# Substitutions in a nanobody directed at a CARD domain-containing protein

The target was a CARD domain-containing protein from Oryzias melastigma, possibly a single domain of it, with the sequence: FSAQNLREIRPKFIENVSDPTLKKLLLKLRQCEVITSNEEEKVRAPELKSERARILFDTVKNKGEKASSILMKSLQEEDEFCFDNLMLGIDQ

The starting binder was a nanobody (VHH) of 120 residues: QVQLVESGGGLVQPGGSLRLSCAASGFTSRRHWMSWVRQAPGEGFEWVSSISSGGFTFDGDSAKGRFTTSRDDAKNTLYLQMSNLQPEDTGVYYCATGRRFGDIDAFRSWGQGTQVTVSS

The site was largely helical, combining the target's N-terminal residues Phe1, Asn5, Glu8 and Ile9 with the stretch from about Lys66 to the C-terminus. At the start, binder Trp33 in CDR1, Phe56 and Phe58 in CDR2, and Phe101 in CDR3 lay on and around target Phe83 and Met87. Numbering runs sequentially along each chain and follows no antibody scheme.

All structures and binding outcomes here are predictions, with no experimental measurements behind them. Each variant was made from the best design so far, called the baseline, and compared with it.

Variant 1. For Phe56Tyr in CDR2, binding was expected to be on par with the baseline's. The phenylalanine had rested against target Phe1, Asn5, Glu8, Ile9, Met87 and Gly89. Tyrosine occupied the same patch and formed a hydrogen bond to Glu8. That bond brought no clear gain, perhaps because both partners had to give up water to form it, and the substitution was not kept.

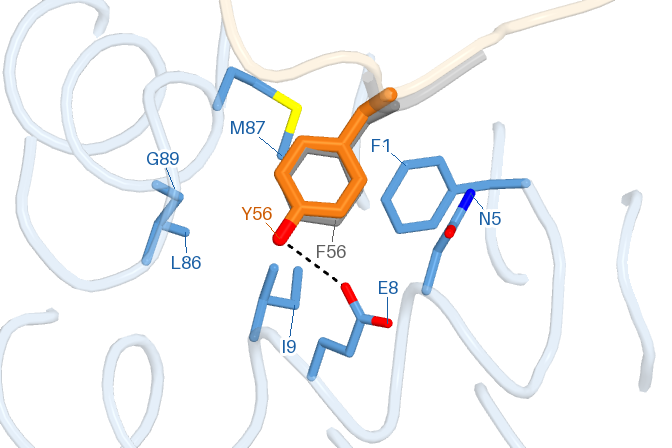
Phe56Tyr, with the old side chain in gray, the new one in orange, and target Phe1, Asn5, Glu8, Ile9, Leu86, Met87 and Gly89 in blue. Dashes in these pictures mark polar contacts in a single prediction; the text counts only contacts that most of the models share.

Variant 2. With Ser52Thr in CDR2, the binder's predicted hold on the target was far looser. The serine had touched target Met87 and hydrogen-bonded to its backbone, whereas the variant could not be placed reliably on the target. Threonine retains the hydroxyl but adds a methyl group, which may have crowded this close approach.

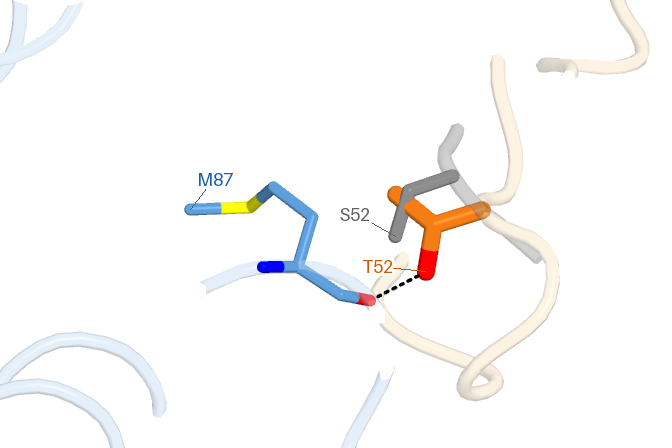
Ser52Thr beside target Met87.

Variant 3. Ser52Asn in CDR2 and Phe101Trp in CDR3 were evaluated together, and the predicted effect on binding was unfavorable. In the baseline, binder Ser52 met target Met87, while binder Phe101 lay against target Lys73, Gln76 and Phe83. Both replacements were larger and may have fitted poorly, but no dependable complex emerged, and neither could be blamed individually.

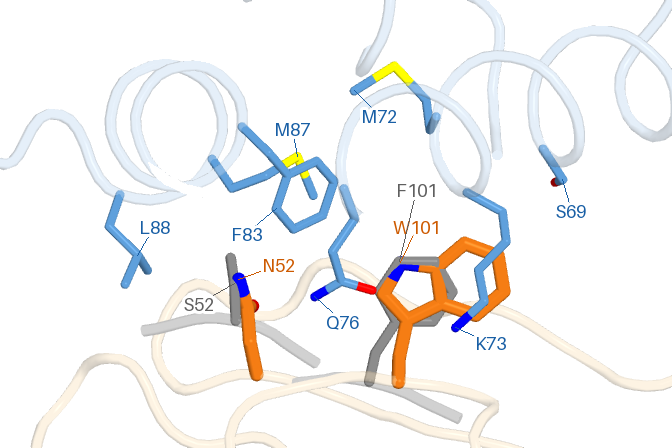
Ser52Asn and Phe101Trp with target Ser69, Met72, Lys73, Gln76, Phe83, Met87 and Leu88.

Variant 4. Predicted affinity for Arg30Gln in CDR1 stayed about the same. The arginine had leaned on target Gln92 and hydrogen-bonded to its backbone, while the glutamine only grazed target Leu88. Gln92 ends the target chain, and contacts with a terminus, which is often mobile, may be worth little. The baseline retained Arg30.

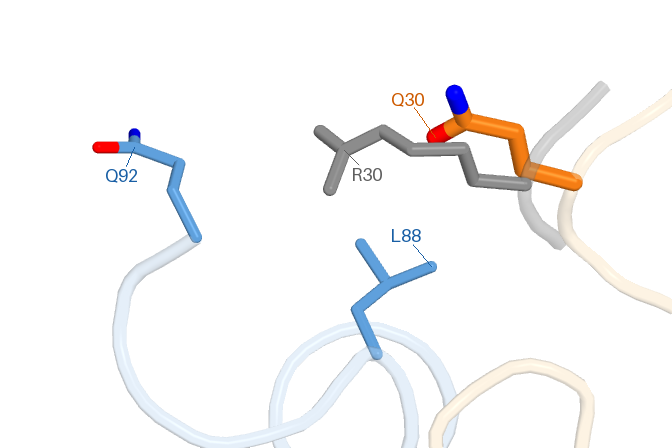
Arg30Gln with target Leu88 and Gln92.

Variant 5. For Phe56Leu, binding was expected to be far weaker than the baseline's. The ring had spanned the target's N-terminal residues and Met87, and with leucine the binder's position became uncertain. Leucine is hydrophobic but smaller and branched. Since tyrosine had been tolerated, this patch appeared to need a broad, flat ring.

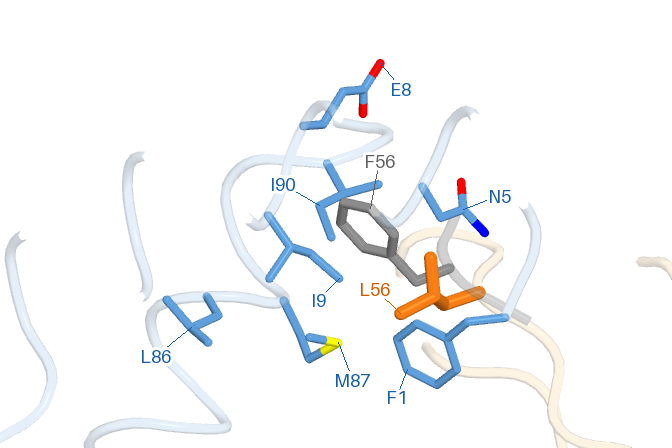
Phe56Leu with target Phe1, Asn5, Glu8, Ile9, Leu86, Met87 and Ile90.

Variant 6. Phe56Ser greatly loosened the binder's modelled hold on the target, and no trustworthy arrangement of the two chains was found. A small polar serine could hardly cover target Phe1, Ile9 and Met87 as the ring had done, which supported the inference that binder position 56 needed an aromatic side chain.

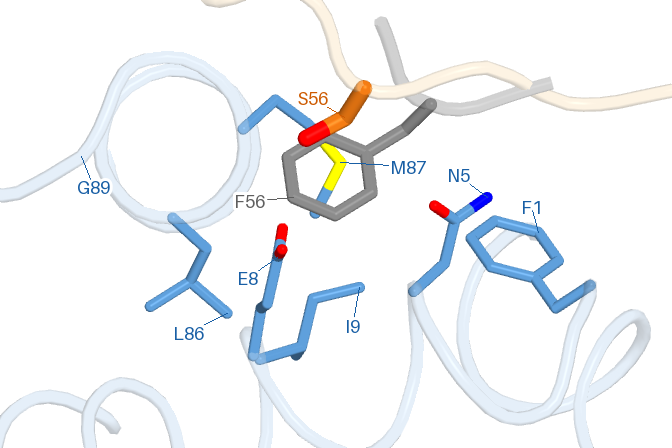
Phe56Ser with target Phe1, Asn5, Glu8, Ile9, Leu86, Met87 and Gly89.

Variant 7. Phe101Gln in CDR3 was predicted to be strongly unfavorable for binding. The phenylalanine had packed against target Lys73, Gln76 and Phe83, with its backbone hydrogen-bonded to Lys73. The variant had no well-defined binding position. Glutamine could in principle make the same backbone bond, so loss of the ring's nonpolar surface was the likelier cause.

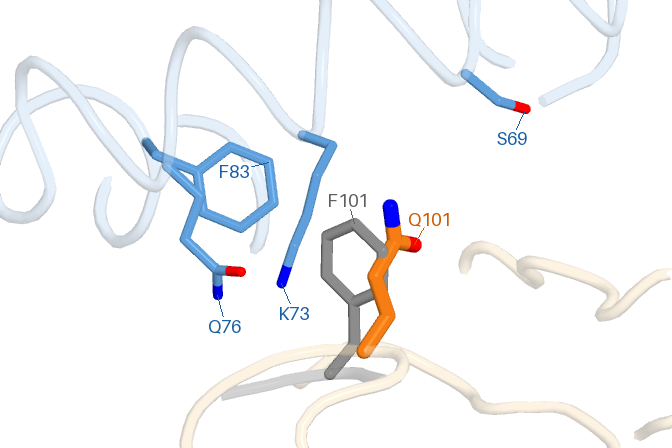
Phe101Gln, laid onto the earlier design's pose, with target Ser69, Lys73, Gln76 and Phe83.

Variant 8. Predicted affinity for the combination of Arg31Phe in CDR1 and Phe56Leu in CDR2 fell sharply. The pair removed both the side chain that had hydrogen-bonded to target Asn85 and the ring beside target Ile9 and Met87, and the resulting complex was too uncertain to interpret. Phe56Leu alone had already caused a large loss, so the effect of Arg31Phe remained unknown.

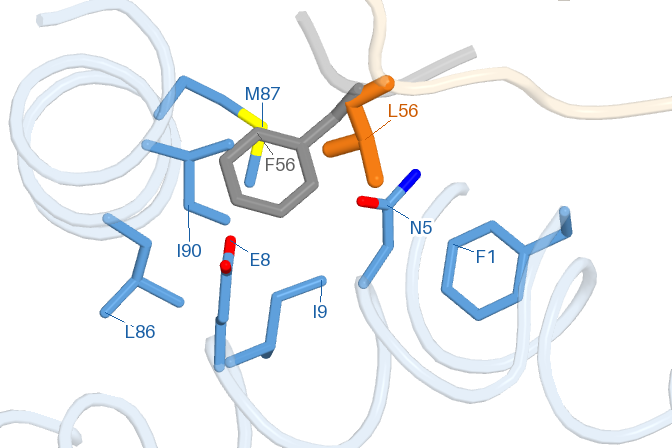
The Phe56Leu substitution of this variant with target Phe1, Asn5, Glu8, Ile9, Leu86, Met87 and Ile90.

Variant 9. For Arg99Ile in CDR3, binding was expected to be weaker than the baseline's. Both residues only brushed target Gln76, Glu80 and Asp84, so the contacts did not explain the loss. One possibility was that arginine's positive charge attracted the two acidic residues from a distance, as isoleucine could not.

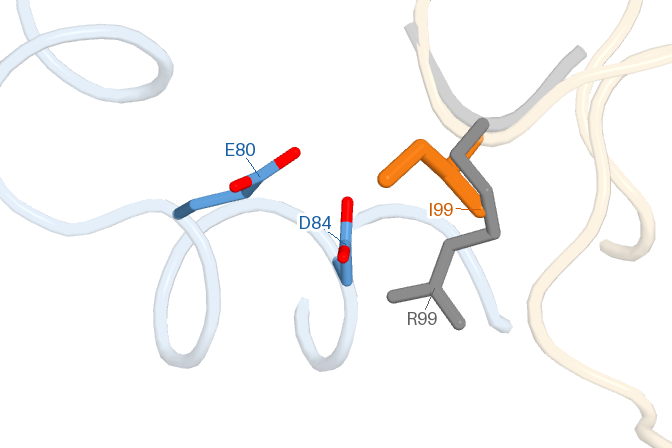
Arg99Ile with target Glu80 and Asp84.

Variant 10. With Phe101Leu, the computed hold on the target was much looser. A nonpolar side chain replaced the ring that had met target Lys73, Gln76 and Phe83, yet the binder could no longer be positioned with confidence. Together with the glutamine result, this suggested that the ring's size and shape mattered beyond its hydrophobicity.

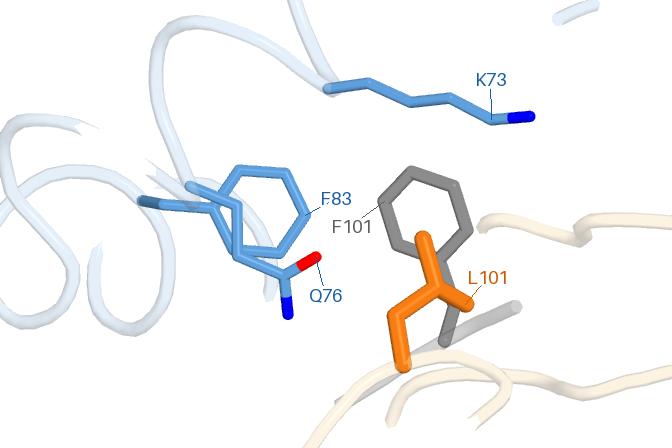
Phe101Leu with target Lys73, Gln76 and Phe83.

Variant 11. Arg100Lys in CDR3 was evaluated for its effect on binding, and the prediction was neutral. Lysine lay against target Gln76 as arginine had. Both side chains are long and positively charged, so arginine's guanidinium group appeared dispensable here. The starting design remained the baseline.

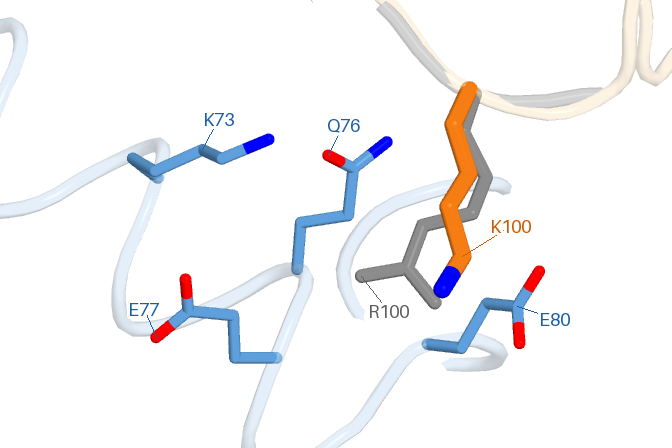
Arg100Lys with target Lys73, Gln76, Glu77 and Glu80.

Variant 12. Predicted affinity for Phe56Tyr combined with Thr57Val, both in CDR2, went up. Tyrosine again preserved the ring's packing and hydrogen-bonded to target Glu8. Valine, like threonine, made only glancing contact with target Phe1 and Asn5. Since Phe56Tyr alone had been neutral, the gain pointed to Thr57Val, acting either independently or with the tyrosine, although the contacts did not show why. Both substitutions entered the baseline.

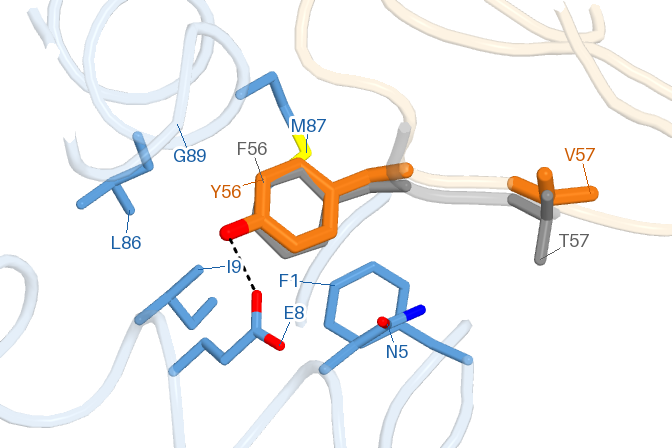
Phe56Tyr and Thr57Val with target Phe1, Asn5, Glu8, Ile9, Leu86, Met87 and Gly89.

Variant 13. For Asp103Glu in CDR3, binding was expected to be about level with the new baseline's. Aspartate had scarcely reached target Lys73, whereas the longer glutamate packed against it and formed a salt bridge. Binder Arg31 also gained a salt bridge to target Asp84. However, the glutamate came close to the negative charge of target Glu77, and repulsion may have offset these gains. The substitution was not kept.

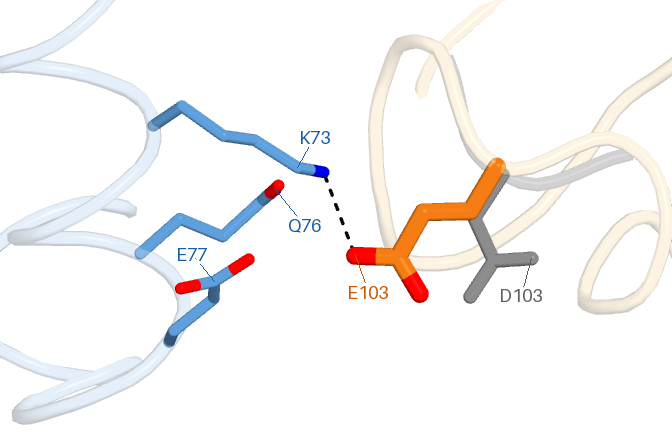
Asp103Glu with target Lys73, Gln76 and Glu77.

Variant 14. Arg100Asn left the binder with a far looser predicted hold. In this baseline the arginine rested on target Gln76 and formed a salt bridge with target Glu80, despite lying near the like charge of target Lys73. The variant gave no reliable complex. Given the earlier tolerance of lysine, asparagine probably lacked the necessary length, positive charge or both.

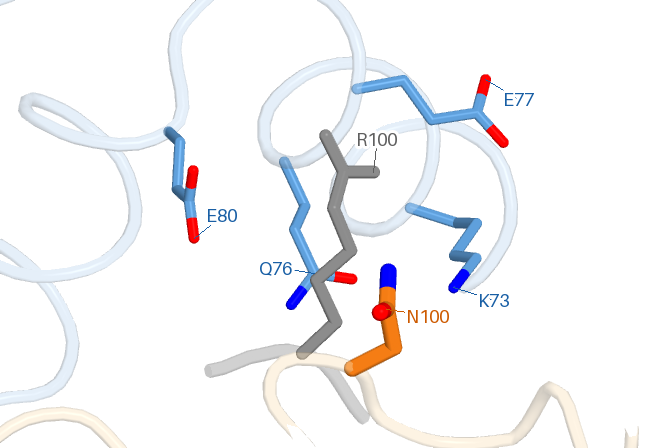
Arg100Asn with target Lys73, Gln76, Glu77 and Glu80.

Variant 15. Tyr56Phe and Phe58Tyr in CDR2 were evaluated together, and the computed effect on binding was unfavorable. Binder position 56 lost its hydrogen bond to target Glu8 and its packing on target Phe1 and Gly89. Binder Tyr58 hydrogen-bonded to target Ser69 but gave up the contacts with target Met72, Phe83 and Met87. New contacts elsewhere, including a salt bridge from binder Lys64 to target Glu65, did not compensate. The hydroxyl may have drawn ring 58 off its nonpolar patch, but the two substitutions were not separated in this background.

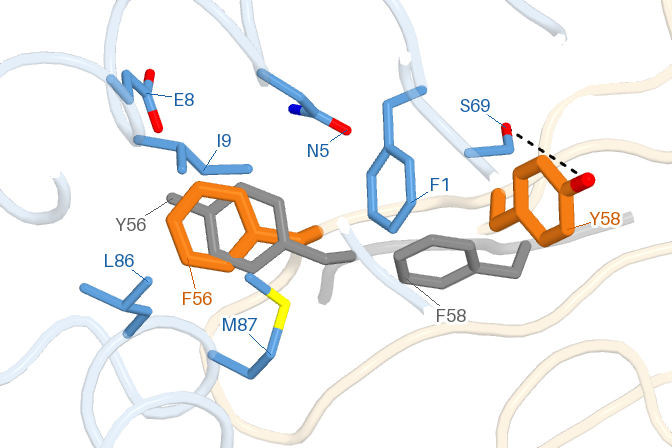
Tyr56Phe and Phe58Tyr with target Phe1, Asn5, Glu8, Ile9, Ser69, Leu86 and Met87.

Variant 16. Predicted affinity for Trp33Phe in CDR1 rose. Phenylalanine sat against target Phe83 and Met87, as tryptophan had. Elsewhere, the backbone of binder Arg99 gained a hydrogen bond to target Gln76, and binder Phe58 lost its packing against target Ser69. The smaller ring may have let the loops settle differently while still covering the nonpolar patch. This variant became the baseline.

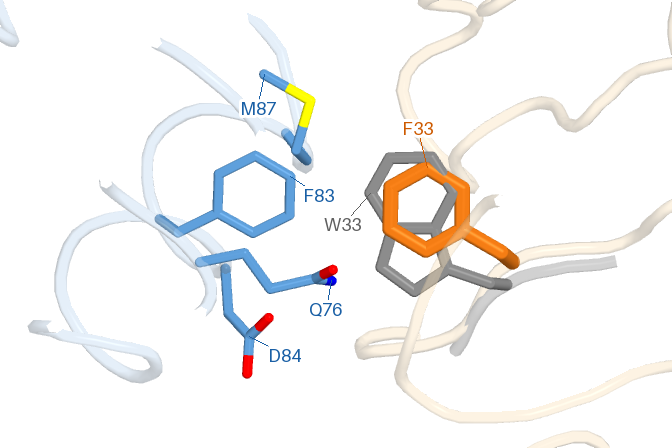
Trp33Phe with target Gln76, Phe83, Asp84 and Met87.

Variant 17. For Arg31Asn in CDR1, binding was expected to be much weaker than the baseline's. Asparagine still packed against target Asp84 but lost the arginine's hydrogen bond to target Asn85. It also removed a positive charge from beside the acidic Asp84, so both reach and charge may have contributed.

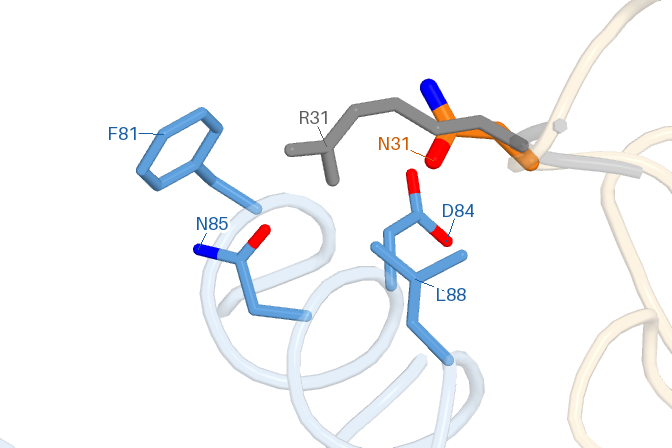
Arg31Asn with target Phe81, Asp84, Asn85 and Leu88.

Variant 18. With Phe33Ala, the binder's modelled hold was far looser, and its placement became unreliable. Alanine's methyl group presumably could not replace the ring against target Phe83 and Met87. Smaller was therefore not always better at binder position 33: phenylalanine had improved on tryptophan, but substantial nonpolar bulk still seemed necessary.

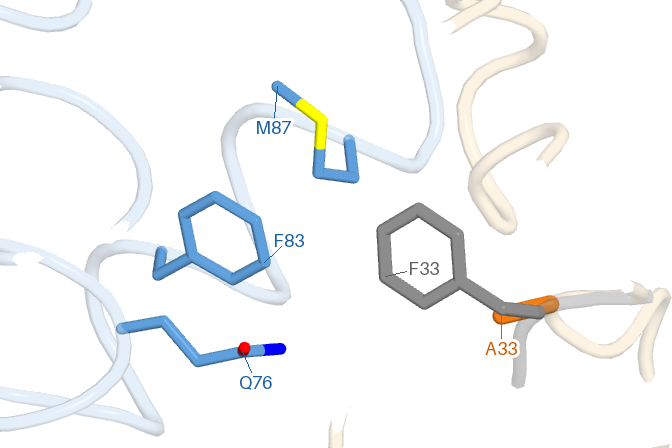
Phe33Ala, laid onto the earlier design's pose, with target Gln76, Phe83 and Met87.

Variant 19. Gly54Ser in CDR2 was predicted to be favorable for binding. Glycine had hydrogen-bonded through its own backbone to the backbone of target Met87, and serine made the link through its side chain. Meanwhile, binder Ser52 lost its hydrogen bond and packing with Met87, and binder Arg31 lost its bond to target Asn85. Ser54 may have taken over the anchoring of the loop or made it less flexible, though the contacts alone did not account for the gain. The substitution was kept.

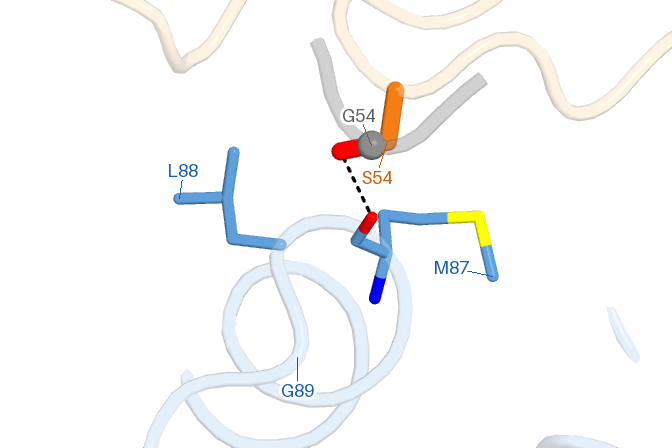
Gly54Ser with target Met87, Leu88 and Gly89.

Variant 19 was the best design overall. It carried Trp33Phe, Gly54Ser, Phe56Tyr and Thr57Val, had a confidently modelled interface, and was predicted to bind far better than the starting nanobody.

Its sequence was: QVQLVESGGGLVQPGGSLRLSCAASGFTSRRHFMSWVRQAPGEGFEWVSSISSSGYVFDGDSAKGRFTTSRDDAKNTLYLQMSNLQPEDTGVYYCATGRRFGDIDAFRSWGQGTQVTVSS

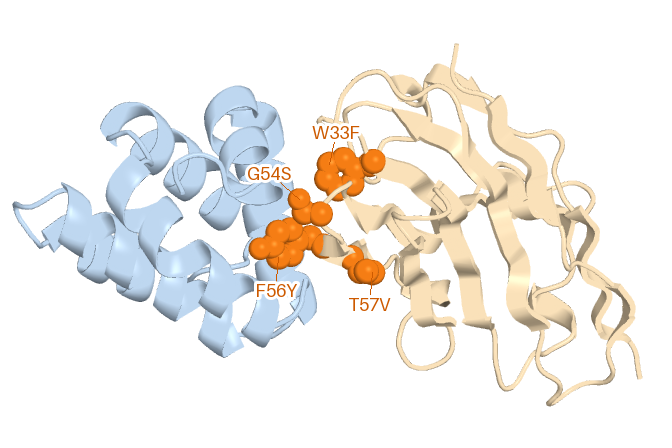
The whole final complex, with the target in pale blue, the binder in pale orange, and the side chains that differ from the start as orange spheres.

Against this target, the predictions favored a core of aromatic binder residues around target Phe83 and Met87. Binder position 33 did best with phenylalanine, which touched both. Position 56 accepted phenylalanine or tyrosine, bridging Met87 and the target's N-terminal residues. Binder Phe58 covered target Phe1, Met72, Phe83 and Met87, while binder Phe101 lay against target Met72, Lys73, Gln76 and Phe83. Alongside these rings, CDR2 was favored with Ser54 bonded to the target backbone and with Val57 next to Tyr56.

Around that core, the predictions favored long, positive side chains near target Glu80 and Asp84. These were arginine at binder positions 31 and 99, both salt-bridged to Asp84 in the final model, and arginine or lysine at position 100. Binder positions 30 and 103 each tolerated the one substitution tried, and an added hydrogen bond or salt bridge did not guarantee a gain. The changes they argued against were removing the ring at binder position 33, 56 or 101, putting a shorter, uncharged residue at 31, 99 or 100, and placing threonine at 52. Asparagine at 52, tyrosine at 58 and tryptophan at 101 were also suspect, though each was seen only in a double substitution.